# Mutational analysis of a minibinder against a Pisolithus fascin domain-containing protein

The target was a fascin domain-containing protein from Pisolithus.

Target sequence: MTTKERVNVSGTIALKSQDGRYMKVFNEDGLRFHDDTLDDDAKFTVTKLKNGNISLKGPNGKIVNMYYVSDVKCAGPHGGVEFGVIQSGGNWIKLTISGYQGMGSRCKFLSSVPGHEAYHGSLAVKENEDHSCYFSVEKLD

Starting sequence of the 72-residue minibinder: NRIEELVEALKKDVAIEIVEDDGEKFINLYQSEDGSDSPTEGLVFVGVVPLKDYERIIKEYGLENKKVVILN

Computed backbone of the complex, before any changes:
Amino acid sequence: MTTKERVNVSGTIALKSQDGRYMKVFNEDGLRFHDDTLDDDAKFTVTKLKNGNISLKGPNGKIVNMYYVSDVKCAGPHGGVEFGVIQSGGNWIKLTISGYQGMGSRCKFLSSVPGHEAYHGSLAVKENEDHSCYFSVEKLD
Amino acid sequence: NRIEELVEALKKDVAIEIVEDDGEKFINLYQSEDGSDSPTEGLVFVGVVPLKDYERIIKEYGLENKKVVILN
């Protein structure tokens, strides 16, 4: 794959962390990068939006959403995140969550690290990206 | 910490909407995108929190007298 090829984020996908775990719906409406087994709980449907951002629908029929102001779950339709997709070299992407925070615009990055509601399932968002914010995409259709 | 982040958001000009999903009530939290004079103009969704958690947090952090716009 060349350095100019873009990761296609469309249709039905699975997201995979750098350490090989899949993002899965967990505990009905939570999210967890659980294990390396691709099953139905890891199958997300992409909706492309007019501005180039995407939304994600989980296998539970709900939209990936922002919980509190800092946790991501799959419990929509309330609070559905419109992710920006940043091509990050090789087969990696980052998913940005934009929001206005008063003194200036800042984006946050979806992370594979559990959020504050880890036992119910949630994912952290980070203002400073690190390796946990890089995902590969597996097309499932 | 998610609670500290929510408290900082609640100190700003915010609007809330109470919604119900599967018998549980939630607060949808909004903030003005550009600092508009209108508390309801240009609102951007910034999070959702269970109503019980919202009530506990506003009491714990002394925010019960903070004026918020209620959208519904």

All structures and binding outcomes described here were computed, and none was confirmed by experiment.

## 1. D53G

In helix 2 of the binder, D53 formed a hydrogen bond with target Y68 and lay against it. The D53G design was predicted to bind more weakly than the starting sequence, which remained the parent sequence. No reliable binding arrangement emerged. Glycine has no side chain to meet the tyrosine and also tends to loosen helices, so either effect may have contributed.

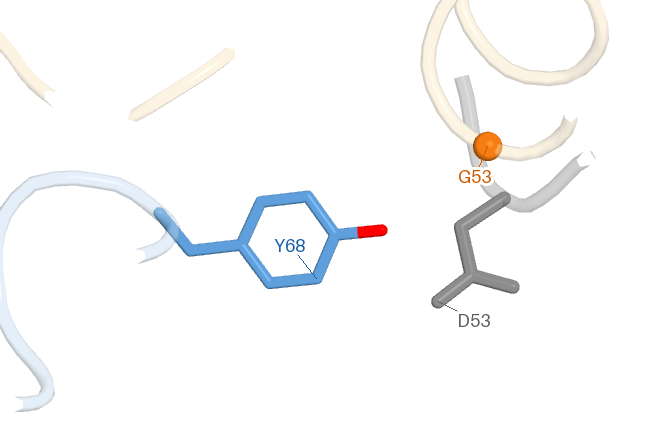
D53G is shown beside target Y68, with the old side chain in gray, the new residue in orange and the target residue in blue. Throughout, dashed lines are the polar contacts of just the one model drawn; the text counts only contacts that most of the models share.

## 2. P50L

Binder P50, in strand 3, rested against target Y67. Replacing it with leucine weakened predicted binding, and the mutation was dropped. The design could not be placed on the target with confidence. The compact proline ring may have fitted the tyrosine better than a longer side chain, while also restraining the local backbone.

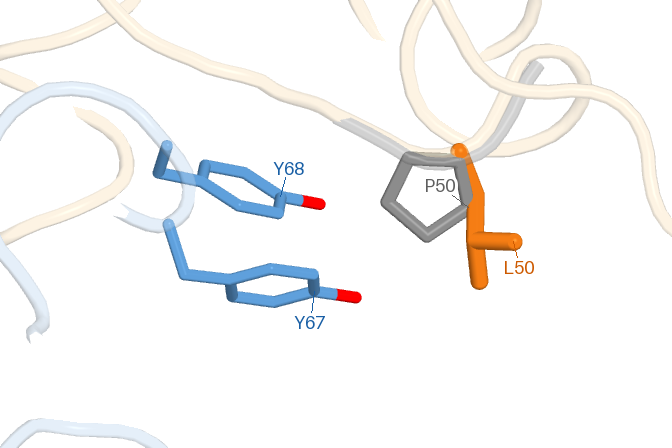
P50L is overlaid on the parent pose, with target Y67 and Y68.

## 3. N1Y+E33L

Both mutations fell in binder loops, where N1 grazed target H116 and E33 had no persistent partner. Predicted binding was essentially unchanged, and the parent sequence was retained. The position of this design on the target was uncertain, so no new contacts could be assigned. More hydrophobic side chains at these peripheral sites apparently offered no net benefit.

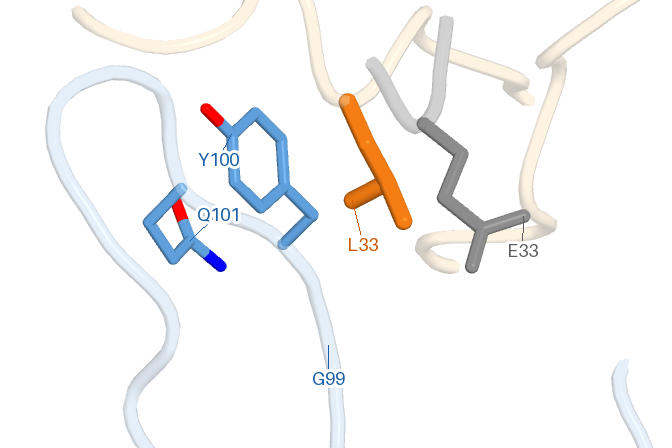
E33L is superimposed on the parent pose near target G99, Y100 and Q101.

## 4. R56H

R56, in binder helix 2, made only marginal contact with target Y68. With histidine in its place, the design was predicted to bind more tightly and became the parent sequence. H56 had no consistent contact with the target, and neighbouring binder I57 lost its packing against target Y68. These contacts did not explain the improvement.

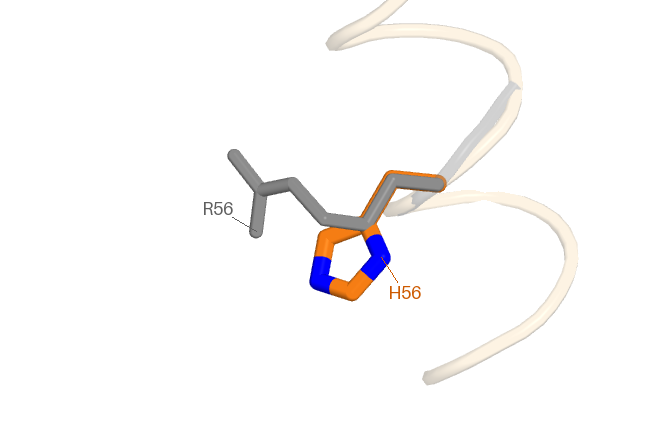
R56H is shown with the previous binder laid onto the new pose and no target residue near enough to be drawn.

## 5. R2E

In the parent sequence, R2 of helix 1 lay against target Y68 and H116 and formed a salt bridge with target E117. The R2E design was predicted to bind more weakly and was set aside. Although it yielded no dependable model of the complex, the charge reversal would be expected to remove the salt bridge and bring a carboxylate close to that of target E117.

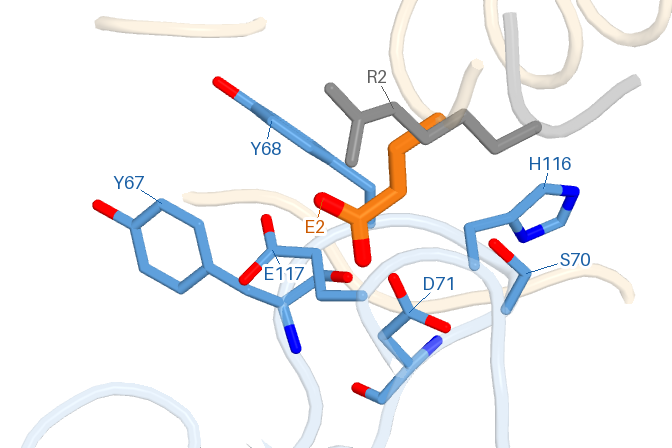
R2E is shown among target residues including Y68, H116 and E117.

## 6. D53G

D53G was next made in the parent sequence carrying H56, where binder D53 still packed against target Y68 and hydrogen-bonded to it. Predicted binding was much weaker, and aspartate was kept. The binding arrangement was again unresolved. Losses in both backgrounds suggested that the contact with the tyrosine, the stability of helix 2, or both were important.

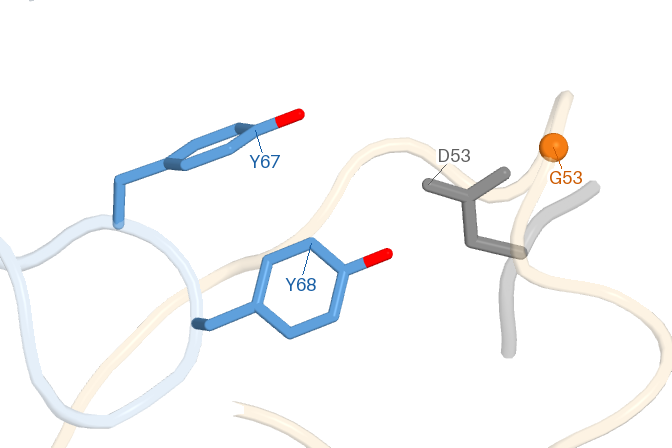
D53G is overlaid on the parent pose beside target Y67 and Y68.

## 7. P50M

Methionine replaced binder P50, the strand 3 residue that sat against target Y67. This design was predicted to bind much more weakly than the parent sequence and was discarded. Its contacts could not be established. Since leucine and methionine are both hydrophobic, the position probably depended on the shape or rigidity of proline more than on nonpolar character alone.

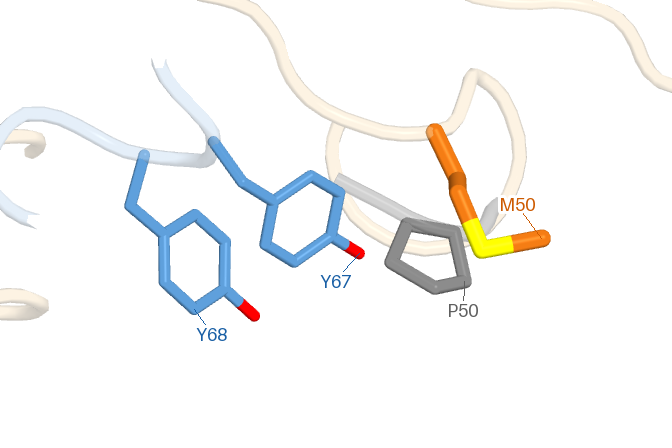
P50M is shown next to target Y67 and Y68.

## 8. V48I

Binder V48, in strand 3, paired through backbone hydrogen bonds with target M66 and Y68 and also touched target Y67. Substitution with isoleucine led to weaker predicted binding, leaving the parent sequence in place. No trustworthy pose was obtained. Isoleucine suits strands and offers the same backbone groups, so the loss had no clear explanation, although its larger β-branched side chain may have fitted poorly.

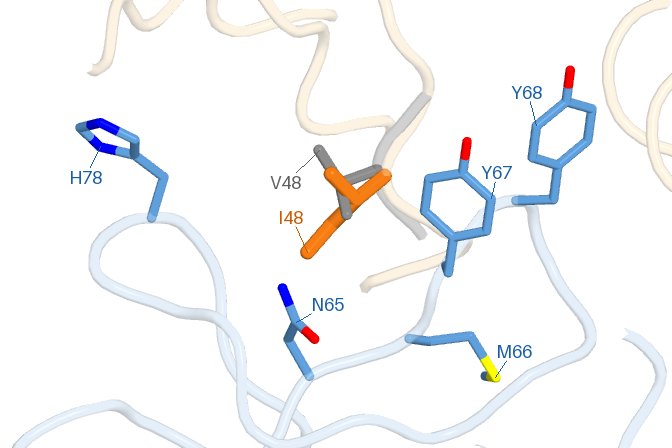
V48I is superimposed on the parent pose, with target N65, M66, Y67, Y68 and H78.

## 9. R2S

Serine replaced binder R2, which reached from helix 1 to target Y68 and H116 and paired with the charge of target E117. The design was predicted to bind much more weakly and was not carried forward. It had no well-defined placement on the target. The penalty exceeded that of R2E, suggesting that length mattered alongside charge, as serine probably gave up the packing as well as the salt bridge.

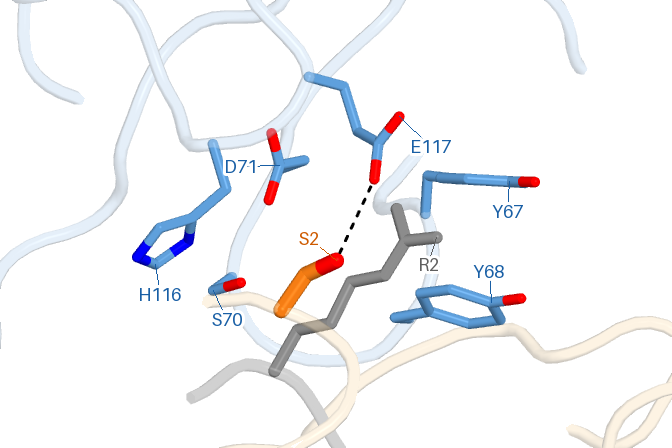
R2S is shown with nearby target residues, including Y68, H116 and E117.

## 10. R2Q

The same binder arginine, with its salt bridge to target E117 and its packing against target Y68 and H116, was changed to glutamine. Binding was predicted to be weaker than for the parent sequence, so R2 stayed. The complex could not be modelled reliably. Glutamine, like glutamate, may have preserved some packing that serine could not, but none of these replacements supplied a positive charge.

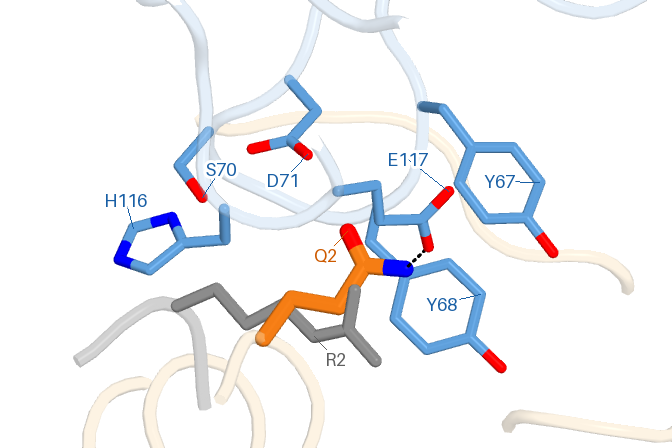
R2Q is shown near target Y67, Y68, S70, D71, H116 and E117.

## 11. A9P+E33P

Prolines were introduced at binder A9 in helix 1, which lightly touched target V69, and at binder loop residue E33, which now skimmed target Y100 and S105. The pair was predicted to bind much more weakly and was rejected. No dependable pose was found. Proline lacks the amide hydrogen used in helical hydrogen bonding, making A9P a plausible cause, but its effect could not be separated from that of E33P.

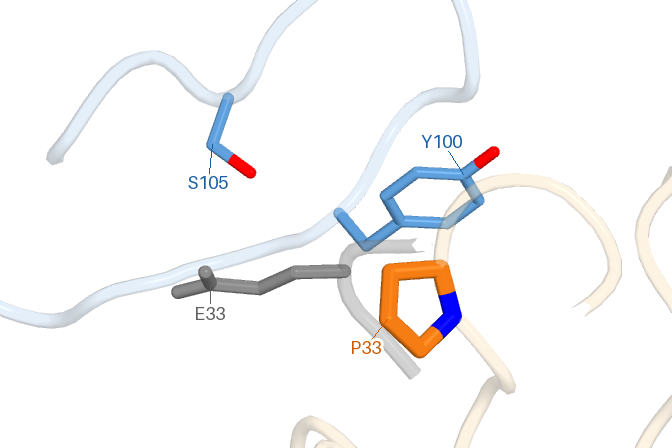
E33P is overlaid on the parent pose beside target Y100 and S105.

## 12. V48F

Phenylalanine replaced binder V48 in strand 3, where valine contacted target Y67 and shared backbone hydrogen bonds with target M66 and Y68. The resulting design was predicted to bind much more tightly and was adopted as the parent sequence, now carrying V48F+R56H.

F48 preserved the backbone pairing and packed against target N65, M66 and Y67 in the strand, as well as A75, G76 and P77 in the nearby target loop. The ring probably filled space between these segments that valine could not reach. Given the result with isoleucine, the benefit seemed to come from the reach and flat shape of the ring more than from added hydrophobicity alone.

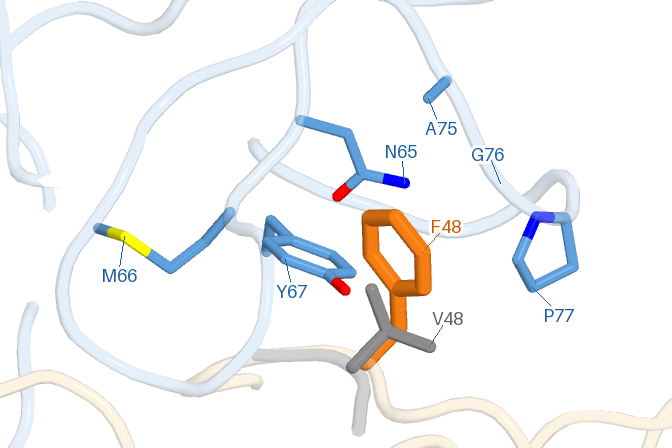
V48F is shown with target N65, M66, Y67, A75, G76 and P77.

## 13. L6Y+A9L

Two residues in binder helix 1 were enlarged: L6, which lay against target Y68, and A9, which in this parent sequence contacted target Y100. Predicted binding fell sharply, and neither mutation was kept. The design could not be positioned with confidence. The larger side chains may have crowded the face of the helix turned toward the target, although either mutation could have been responsible.

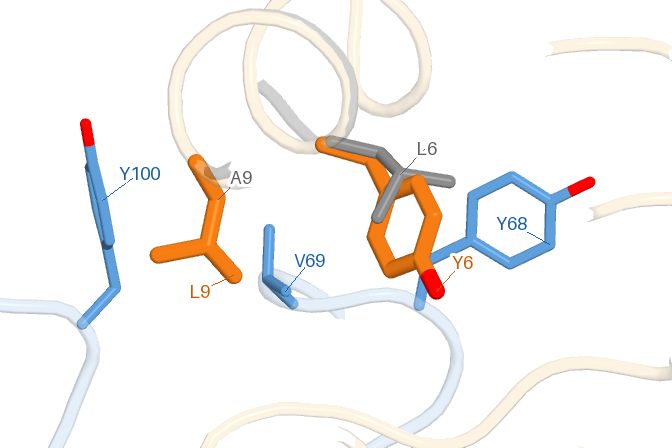
L6Y+A9L is superimposed on the parent pose, with target Y68, V69 and Y100.

## 14. F45Y

Binder F45, in strand 3, nestled against target N65, G80 and V81. The F45Y design was predicted to bind about as tightly as the parent sequence, which was retained. Y45 kept the same packing and added a hydrogen bond to target N65, while binder D21 gained one to the backbone of target H78. The new bonds may only have repaid the cost of taking polar groups out of water.

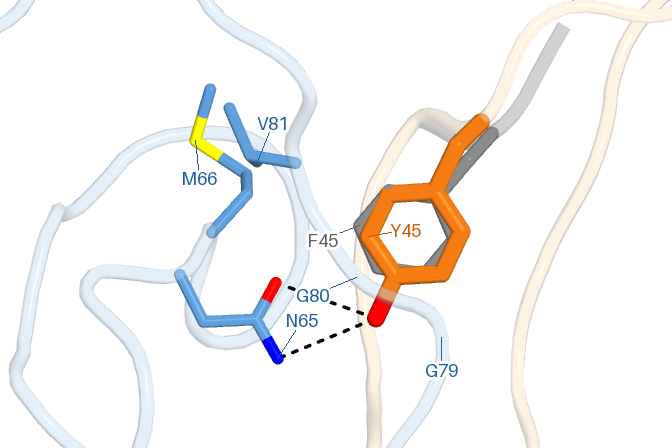
F45Y is shown beside target N65, M66, G79, G80 and V81.

## 15. N28D+Q31L

Both mutations lay in binder strand 2, where N28 made glancing contact with target P77, H78 and G79, and Q31 leaned on target Y100. This design was predicted to bind more tightly, and both mutations entered the parent sequence.

D28 packed against target H78 and formed hydrogen bonds with it and with the backbone of target G79. L31 settled against G102 and M103 in a helical stretch of the target. Elsewhere, binder A9 and K12 also came against target M103, and binder E5 formed a salt bridge with target K108, while binder V46 lost contact with target Y100. A carboxylate is a good acceptor for histidine and backbone amide donors, and leucine suits a methionine surface. Either mutation could therefore have helped, but neither was tested alone.

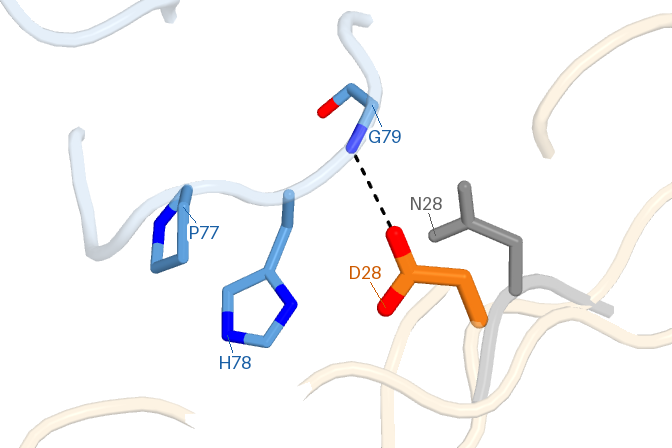
N28D is shown with target P77, H78 and G79.

## 16. V46K+F48Y

In binder strand 3, V46 touched target G99, while F48 packed against target N65, M66, Y67, A75 and H78 and paired with the backbone of target M66 and Y68. Changing them to lysine and tyrosine left predicted binding about the same, and the pair was not adopted.

K46 hydrogen-bonded to target S98, including its backbone. Y48 kept the strand pairing and most of the packing but no longer met target A75. Binder A9, K12 and L31 lost contact with target M103, with K12 and L31 meeting target Y100 instead, and binder F45 gained contact with target H78. These gains and losses may have balanced, and the result was consistent with either aromatic ring being tolerated at binder position 48.

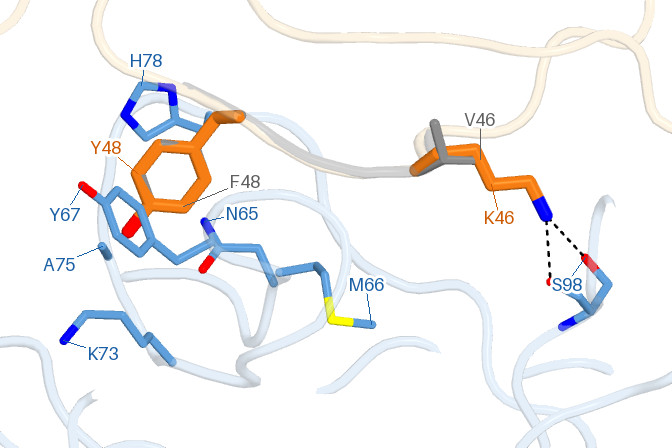
V46K+F48Y is shown among target residues including N65, M66, Y67, A75, H78 and S98.

## 17. L6M

Binder L6, which rested on target Y68 from helix 1, was changed to methionine. The design was predicted to bind much more weakly than the parent sequence, and leucine was kept. M6 still contacted target Y68 and also reached target V69, while binder F45 lost its packing against target M66. These modest changes did not readily account for so large a loss, although the branched, less flexible leucine may have fitted the tyrosine better.

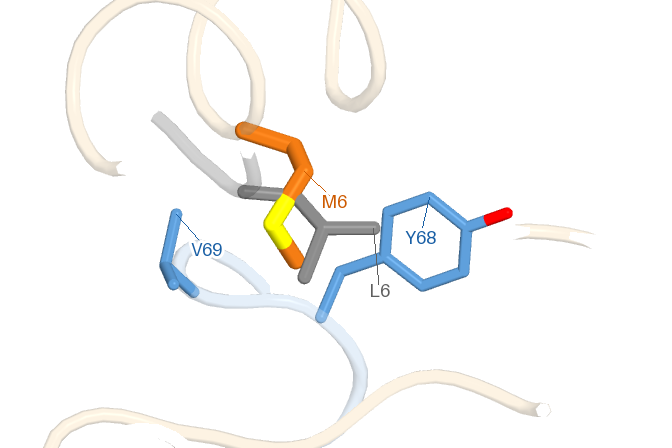
L6M is shown next to target Y68 and V69.

## Final design and preferences of the target

The best design carried N28D+Q31L+V48F+R56H. It was predicted to bind much more tightly than the starting sequence, and its interface was modelled with confidence.

Final sequence: NRIEELVEALKKDVAIEIVEDDGEKFIDLYLSEDGSDSPTEGLVFVGFVPLKDYEHIIKEYGLENKKVVILN

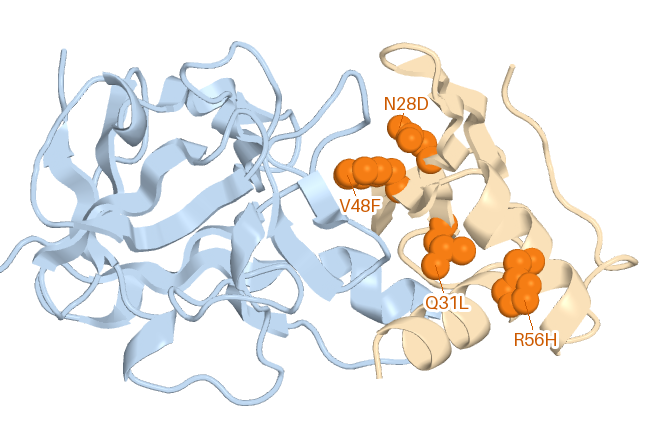
The whole final complex is shown with the target in pale blue, the binder in pale orange and the side chains that differ from the start as orange spheres.

The predictions favored a binder strand paired with the backbone of target M66 and Y68, with an aromatic ring at binder position 48 reaching toward the target loop from A75 to H78. Around target Y67 and Y68, they favored the original binder residues: a long, positive R2 that also paired with target E117, a branched L6, a compact P50 and a hydrogen-bonding D53. Aspartate at binder position 28, facing target H78 and G79, and leucine at 31, facing target M103, were favored as a pair. Binder position 45 accepted phenylalanine or tyrosine, and histidine was preferred to arginine at 56 for reasons that remained unclear.

The predictions argued against shortening R2 or removing its positive charge, and against methionine at binder position 6, isoleucine at 48, longer aliphatic side chains at 50 and glycine at 53. Paired mutations that put proline or extra bulk into helix 1 were also disfavored, and additional hydrogen bonds did not by themselves ensure tighter predicted binding.